A nanobody against a bacterial nucleotide-diphospho-sugar transferase domain protein

The starting design was a nanobody that sat across a helix and neighboring loops of its target, a bacterial nucleotide-diphospho-sugar transferase domain-containing protein. All structures and binding changes described here were computed, and none was measured at the bench.

Target sequence: MRVALCTSISPGCAAFASATTPSKLAYCLRHGYSLLLVNRPYEDAAYQGLSDLLRALDDYDIVWSLDADCLITGIHAIHELPGLGPHVTICCETISQSSPINCGSVVWQSTERSRRLLQEMYDAEPEWRRMPHITQSWLADRLPQLQRDSTITLLPPKAFNSTVWNHSGGGSHWEPGDLVYHPCGIVPHELRAEALRELAATLEATP

Starting nanobody, numbered sequentially rather than by an antibody scheme: DVQLVESGGGLVQPGGSLRLSCAASESDFRLYIRAWYRQGPGEQRELVAVILPSGKADYADSVKGRFTISRDNAKNMVYLLMSNLRPEDTAVYYCNRYKSEPWGQGTQVTVSS

Predicted starting complex, target first:
Amino acid sequence: MRVALCTSISPGCAAFASATTPSKLAYCLRHGYSLLLVNRPYEDAAYQGLSDLLRALDDYDIVWSLDADCLITGIHAIHELPGLGPHVTICCETISQSSPINCGSVVWQSTERSRRLLQEMYDAEPEWRRMPHITQSWLADRLPQLQRDSTITLLPPKAFNSTVWNHSGGGSHWEPGDLVYHPCGIVPHELRAEALRELAATLEATP
Amino acid sequence: DVQLVESGGGLVQPGGSLRLSCAASESDFRLYIRAWYRQGPGEQRELVAVILPSGKADYADSVKGRFTISRDNAKNMVYLLMSNLRPEDTAVYYCNRYKSEPWGQGTQVTVSS
């Protein structure tokens, strides 16, 4: 089984990527995965990142896309994660009124249905460009249909997209042992980058 | 179960100072981002200050230069030193992880002329 981890880095995210890339490299070396890092300083990483994923699905059985501000903090192999769907697996966003899903960490199986969804997202750029959360909003609008036909499978946030939030009922905040630390929503960006650097350093110091 | 106990509130005159304390009964306290929030009458809860495990902090514009957040990781404590208090600082103050539930009962701060 050929697995790749893919991160597209947009302008303004360099500090995040600097903090998280060592964890992604170490994780890929541990499991024999490929690491695909694409720095896009002069292009729209959200738009061109869809093309990067389409290309990766030609070469890999599974592509795990991670945003620049996602830190890998656990050791569990993503291809063995319980509950992965047959096509696309995303973690739900449990309380947010702005989105039922969080696309910062997504598992793509290399199937015709996954490629079709990515191609539709790529072709829909004029539509999602105007949305508050761009491609994530576009997917959220179509989520009921995509779940009904099993194109998208949802897992709890702590499966592979733990956040800094802890909602009533729990289930989203990062804890030691979780696979991914994704401090989305921390502002200003300097504070988020420092939070990433601090946790990465703490985990690297632990044998 | 996380238990959060805020204390140190009270009645104070404008220009006065208070120090709020928060005890958290949580394992791994030292790994989490901590924050103080406040909620005035009829208002939504708003972030006041946030502090990283290392002690690096950030503040809402309305309190910059007047409030100081700090933490003691060995004692599982978070503090908010409030100086030069104004009537608009009147609120119930809560501590928690960043953007997290559940909430404690909070501690009332009243700044009254």

In the nanobody's CDR1, D28 and L31 rested on target P176, and Y32 on target W174. CDR2 met the target helix between L191 and E198 through L52, S54 and K56. CDR3, from R97 to E101, ran along target loop residues V164 to S168 and also reached H173 and I186. This design was the first reference, and each candidate was built from, and compared with, the best design up to that point.

The first candidate was I33K+S100W. Binder I33 had grazed target V164, Y181, I186 and A195, while S100 had hydrogen-bonded to the backbone of target N166. With both substitutions in place, predicted binding fell sharply, and no reliable pose emerged. A charge in largely nonpolar surroundings or an indole crowding the loop could have been responsible.

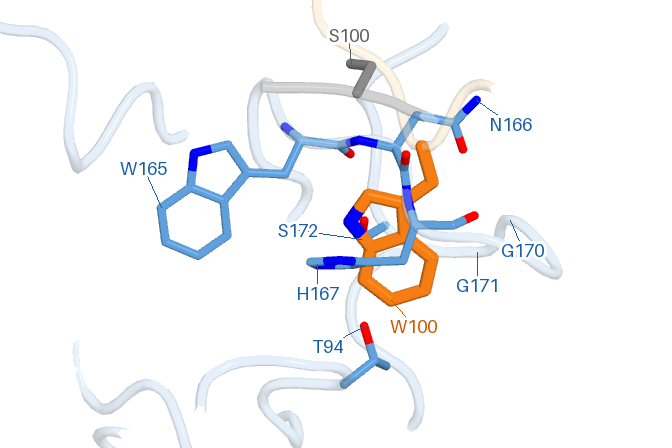
S100W is overlaid on the reference pose near target W165, N166 and H167, with the old side chain gray, the new one orange and target residues blue. In every panel, a dashed line is a polar contact in that particular model; only those that persist from model to model count as bonds in the text.

Y98D replaced a CDR3 ring that lay against target V164 and I186. Here the substitution lowered modelled binding. The nanobody shifted, and D98 paired its backbone with target G171 and S172. Binder R97 traded its hydrogen bond to target H173 for a salt bridge with E175, and binder L47 reached target N166, but S54 and K99 lost their packing on target E198 and W165. Aspartate probably made a poor partner for the hydrophobic patch.

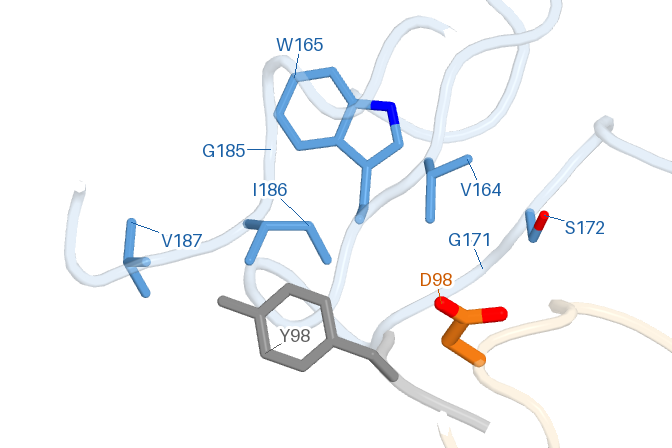
Y98D is shown with target V164, G171, S172 and I186.

L52Y altered the CDR2 leucine nestled among target L191, E194, A195 and E198. According to the structural model, it greatly decreased binding to the target. The nanobody could not be placed with confidence, perhaps because the ring was too large for that stretch of helix surface.

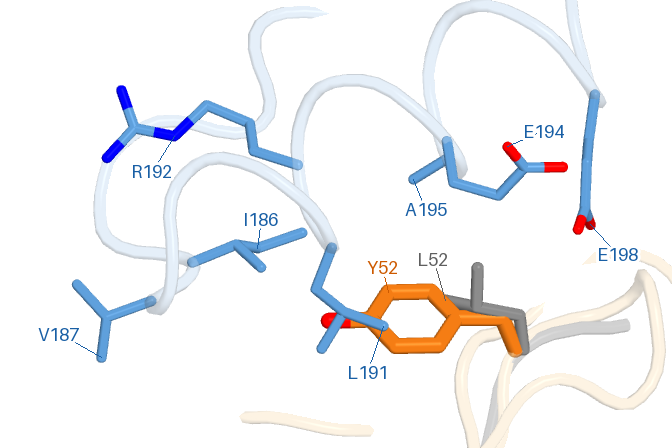
L52Y is overlaid on the reference pose beside target L191, E194, A195 and E198.

R97K kept the charge of the CDR3 arginine that hydrogen-bonded to target H173. The variant gave a predicted loss of affinity. Lysine merely leaned on the histidine, as binder Y32 now also did, suggesting that the reach and bonding geometry of the guanidinium group mattered beyond its charge.

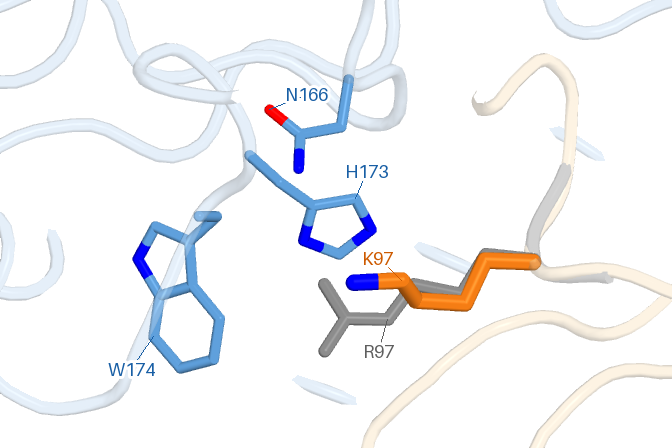
R97K appears with target N166, H173 and W174.

Y32F removed the hydroxyl from the CDR1 tyrosine lying against target W174. With it in place, computed binding dropped steeply, leaving no dependable pose. The contacts did not explain this, since phenylalanine retained the ring and the hydroxyl had shown no bond to the target.

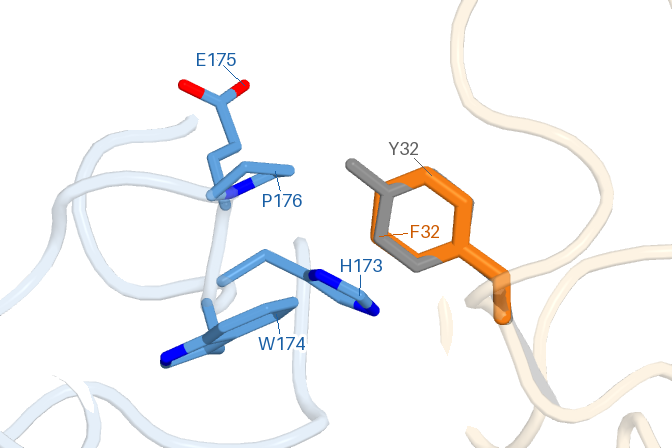
Y32F is drawn beside target H173, W174, E175 and P176.

L52I exchanged the binder leucine on target L191, E194, A195 and E198 for its isomer. Here the exchange lowered predicted binding. Isoleucine kept the other partners but lost E198, and binder S54 also stopped packing against that glutamate. Together with L52Y, this suggested a site sensitive to shape as well as hydrophobicity.

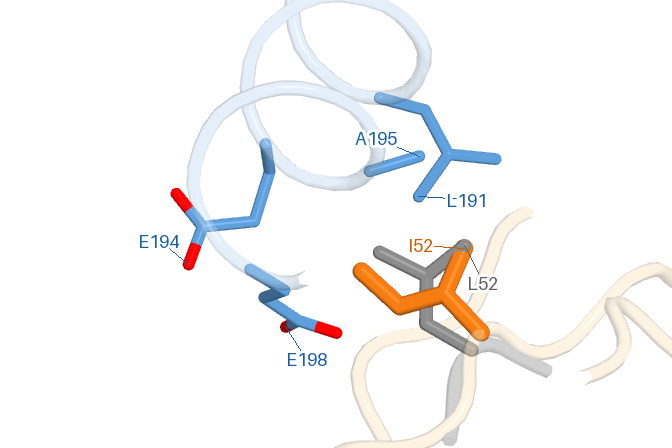
L52I is shown against target L191, E194, A195 and E198.

Y32Q+S54T changed both the binder tyrosine on target W174 and the CDR2 serine that touched and hydrogen-bonded to target E198. In the structural model, the pair decreased binding severely and yielded no trustworthy arrangement. Loss of the ring or an added methyl beside the helix might have contributed, but their effects could not be separated.

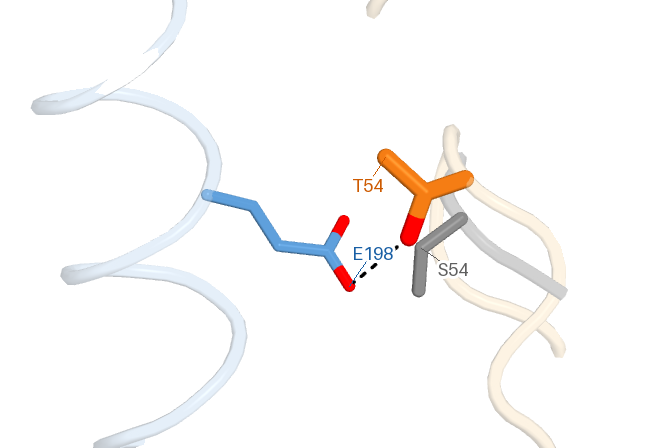
S54T is shown beside target E198.

S54Y+E101S altered the same serine at target E198, along with CDR3 residue E101, which paired backbones with target N166, rested on H167 and S168, and bonded to the S168 backbone. The result was a large predicted loss of affinity, with no settled pose. Tyrosine may have crowded the helix, or serine may have been too short to maintain the loop contacts.

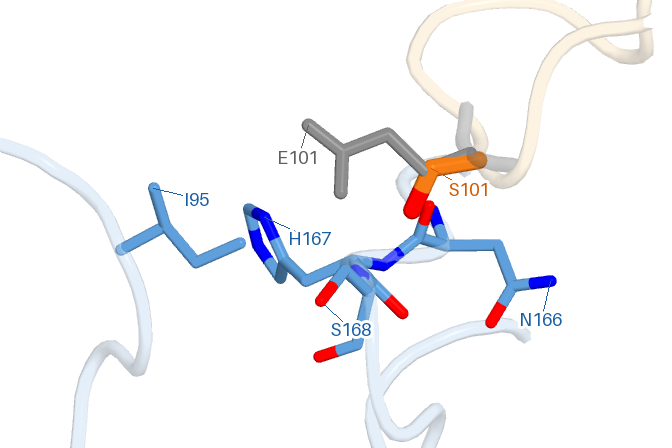
E101S is overlaid on the reference pose near target I95, N166, H167 and S168.

S54R put a long, positively charged side chain in place of the binder serine bonded to target E198. With arginine in place, predicted binding rose, and this candidate became the reference. R54 kept the backbone hydrogen bond and packing at E198, while its side chain bonded to target T202 instead. Reaching a turn farther along the helix probably helped, as might a positive charge near the glutamate.

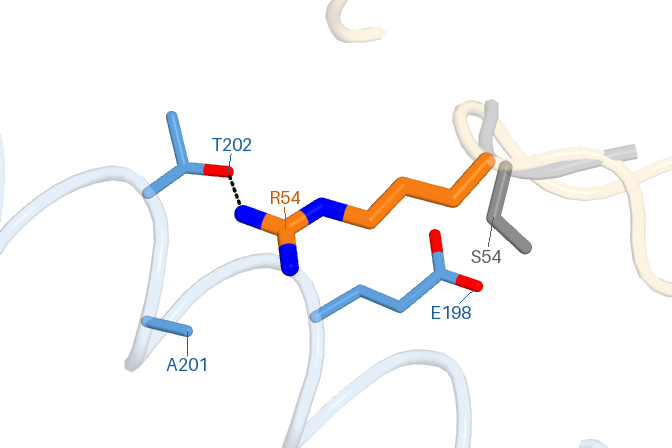
S54R appears with target E198, A201 and T202.

P53L replaced the adjacent CDR2 proline, which only brushed target E198. Here leucine lowered computed binding. It gained a backbone hydrogen bond to E198 and lay against E198 and L199, and binder E101 added a backbone bond to target N166, but R54 lost its bond to target T202. Proline may have held the loop in a shape that directed the arginine, a role the added contacts did not make up for.

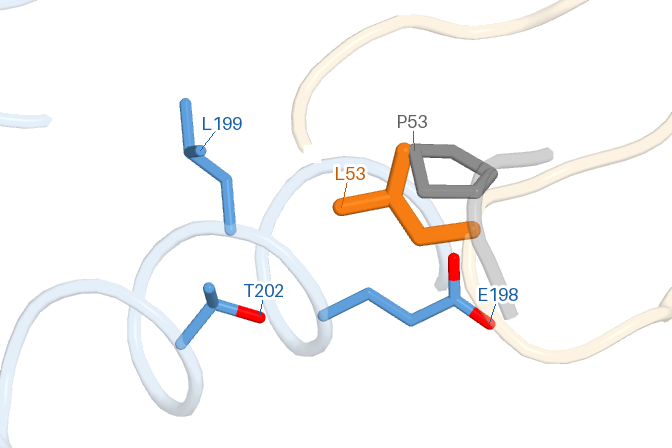
P53L is drawn with target E198, L199 and T202.

D58T removed a CDR2 charge at the fringe of target V187, P188 and L191. According to the model, it left binding essentially unaffected, and the reference stood. Threonine settled against L191, but this peripheral contact apparently brought little net benefit.

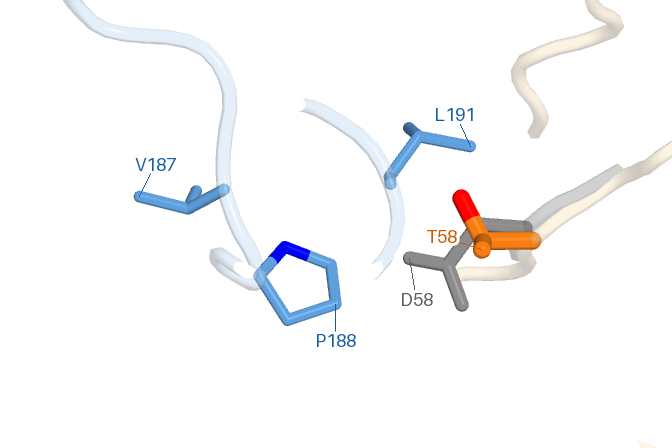
D58T is shown near target V187, P188 and L191.

D28N turned the CDR1 aspartate resting on target P176 into its neutral amide. The variant brought a predicted gain in affinity and was carried forward alongside S54R. Asparagine touched the same proline, so the contacts offered no explanation, although shedding a negative charge near target E175 was one possibility.

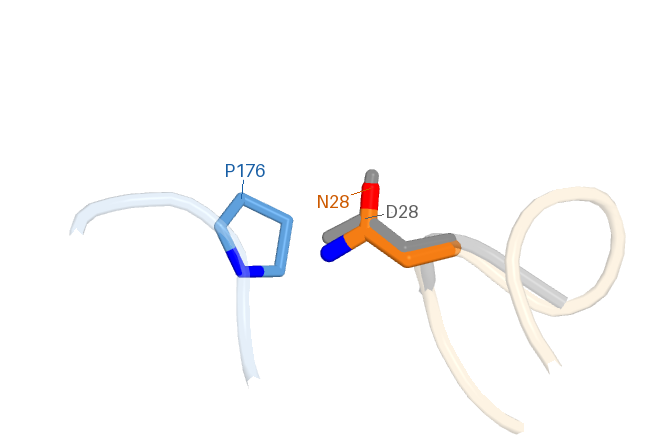
D28N appears beside target P176.

Y32S+V50F shrank the binder tyrosine on target W174 and enlarged a CDR2 valine that scarcely reached target L191. With the pair in place, modelled binding rose, and both substitutions entered the reference. S32 made no consistent contact, whereas F50 lay against target I186 and L191. Binder I33 and D58 closed onto target V164 and L191, respectively, and K99 bonded to the backbone of target G185. Fuller coverage of the hydrophobic patch was a plausible reason, but neither substitution was tested alone, so the credit belonged to the pair.

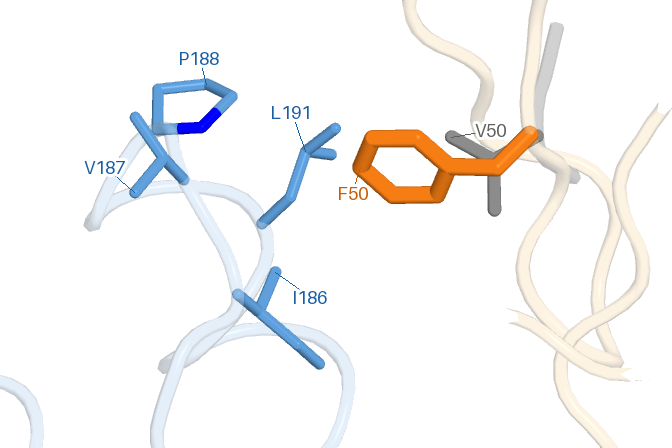
V50F is shown with target I186, V187, P188 and L191.

R54T shortened the binder arginine that spanned target E198 and T202. Here the substitution lowered predicted binding greatly. Threonine still touched and hydrogen-bonded to E198, and binder I33 gained contact with target I186, but the backbone bond to E198 and the link to T202 were gone. A short, β-branched residue probably lacked arginine's reach and disturbed a backbone geometry that both serine and arginine had allowed.

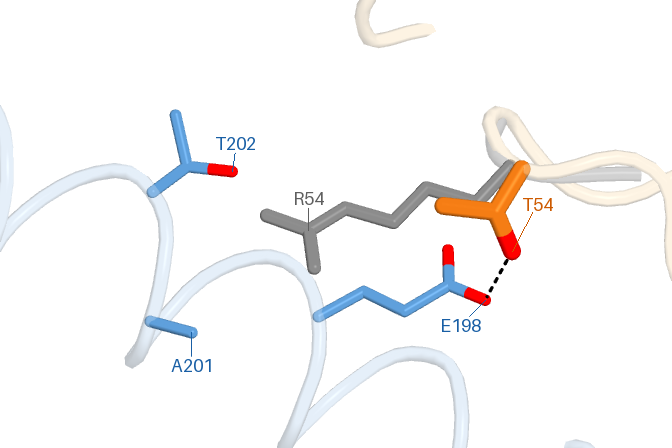
R54T is drawn beside target E198, A201 and T202.

L52K placed a positive charge at the binder leucine, which in this reference contacted target E194, A195 and E198. The structural model indicated a large decrease in binding and gave no credible pose. Despite the flanking glutamates, the site seemed to favor a closely fitting nonpolar group, presumably lying on A195 and the aliphatic stems of the acids.

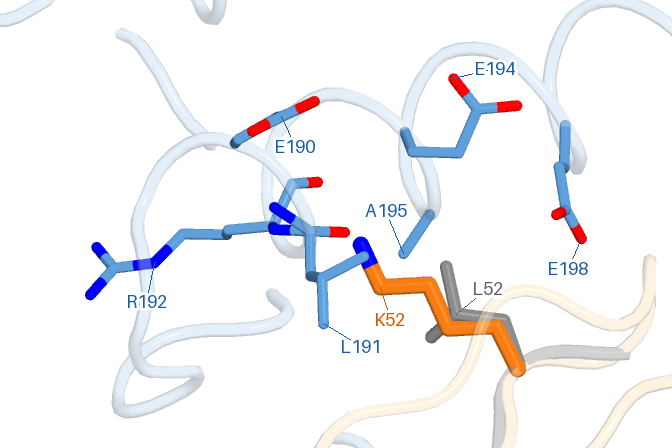
L52K is overlaid on the reference pose among target L191, E194, A195 and E198.

R54Y+K99F introduced rings at the binder arginine on target E198 and T202, and at the CDR3 lysine that lay on target W165 and bonded to the G185 backbone. The variant showed a heavy predicted loss of affinity, and its placement was uncertain. Phenylalanine could not supply lysine's side-chain bond, and tyrosine may have fitted the helix poorly, but the share of each remained unknown.

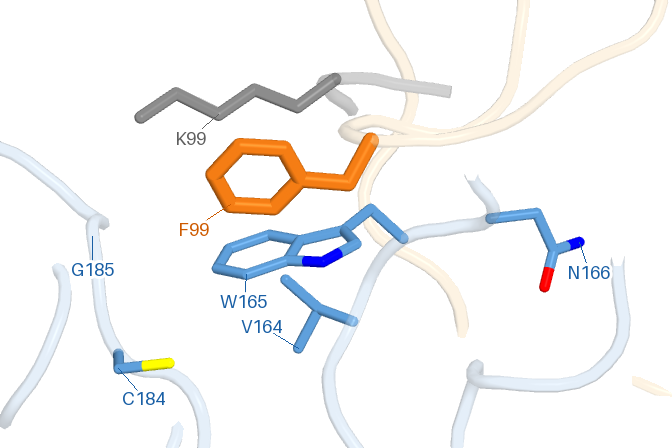
K99F is overlaid on the reference pose near target V164, W165, N166 and G185.

The best design overall was D28N+Y32S+V50F+S54R, which had a confidently modelled interface and was predicted to bind far better than the start.

Final sequence: DVQLVESGGGLVQPGGSLRLSCAASESNFRLSIRAWYRQGPGEQRELVAFILPRGKADYADSVKGRFTISRDNAKNMVYLLMSNLRPEDTAVYYCNRYKSEPWGQGTQVTVSS

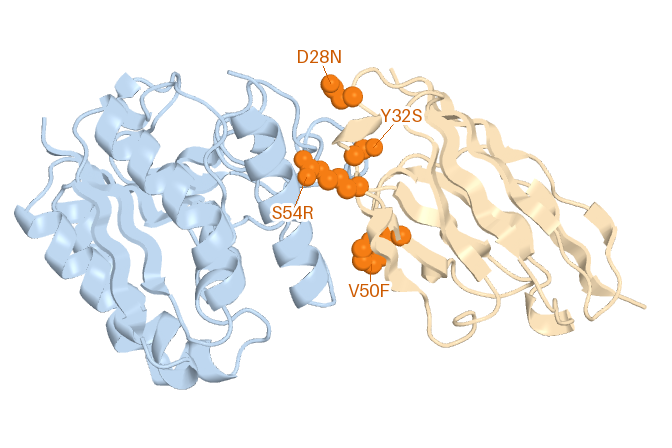
The whole final complex is shown with the target pale blue, the binder pale orange and the side chains that differ from the start as orange spheres.

Against the target helix, the predictions favored a binder with leucine at 52, proline at 53 and arginine at 54, combining a close nonpolar fit with hydrogen bonds to target E198 and T202. They favored phenylalanine at binder position 50, over target I186 and L191, when accompanied by serine at 32, and they preferred neutral asparagine at 28. Along the target loops, they favored keeping binder R97 for its bond to H173 and the Y98 ring against I186. Binder K99, S100 and E101 supplied bonds to the target backbone, although each had been changed only as part of a pair. Position 58 accepted aspartate or threonine about equally.

The substitutions to avoid, on these predictions, were an aromatic, β-branched or positively charged residue at binder position 52, leucine at 53, threonine at 54, lysine at 97, aspartate at 98 and Y32F on its own. Chemically conservative changes were often costly, and new contacts tended not to pay when they displaced existing hydrogen bonds.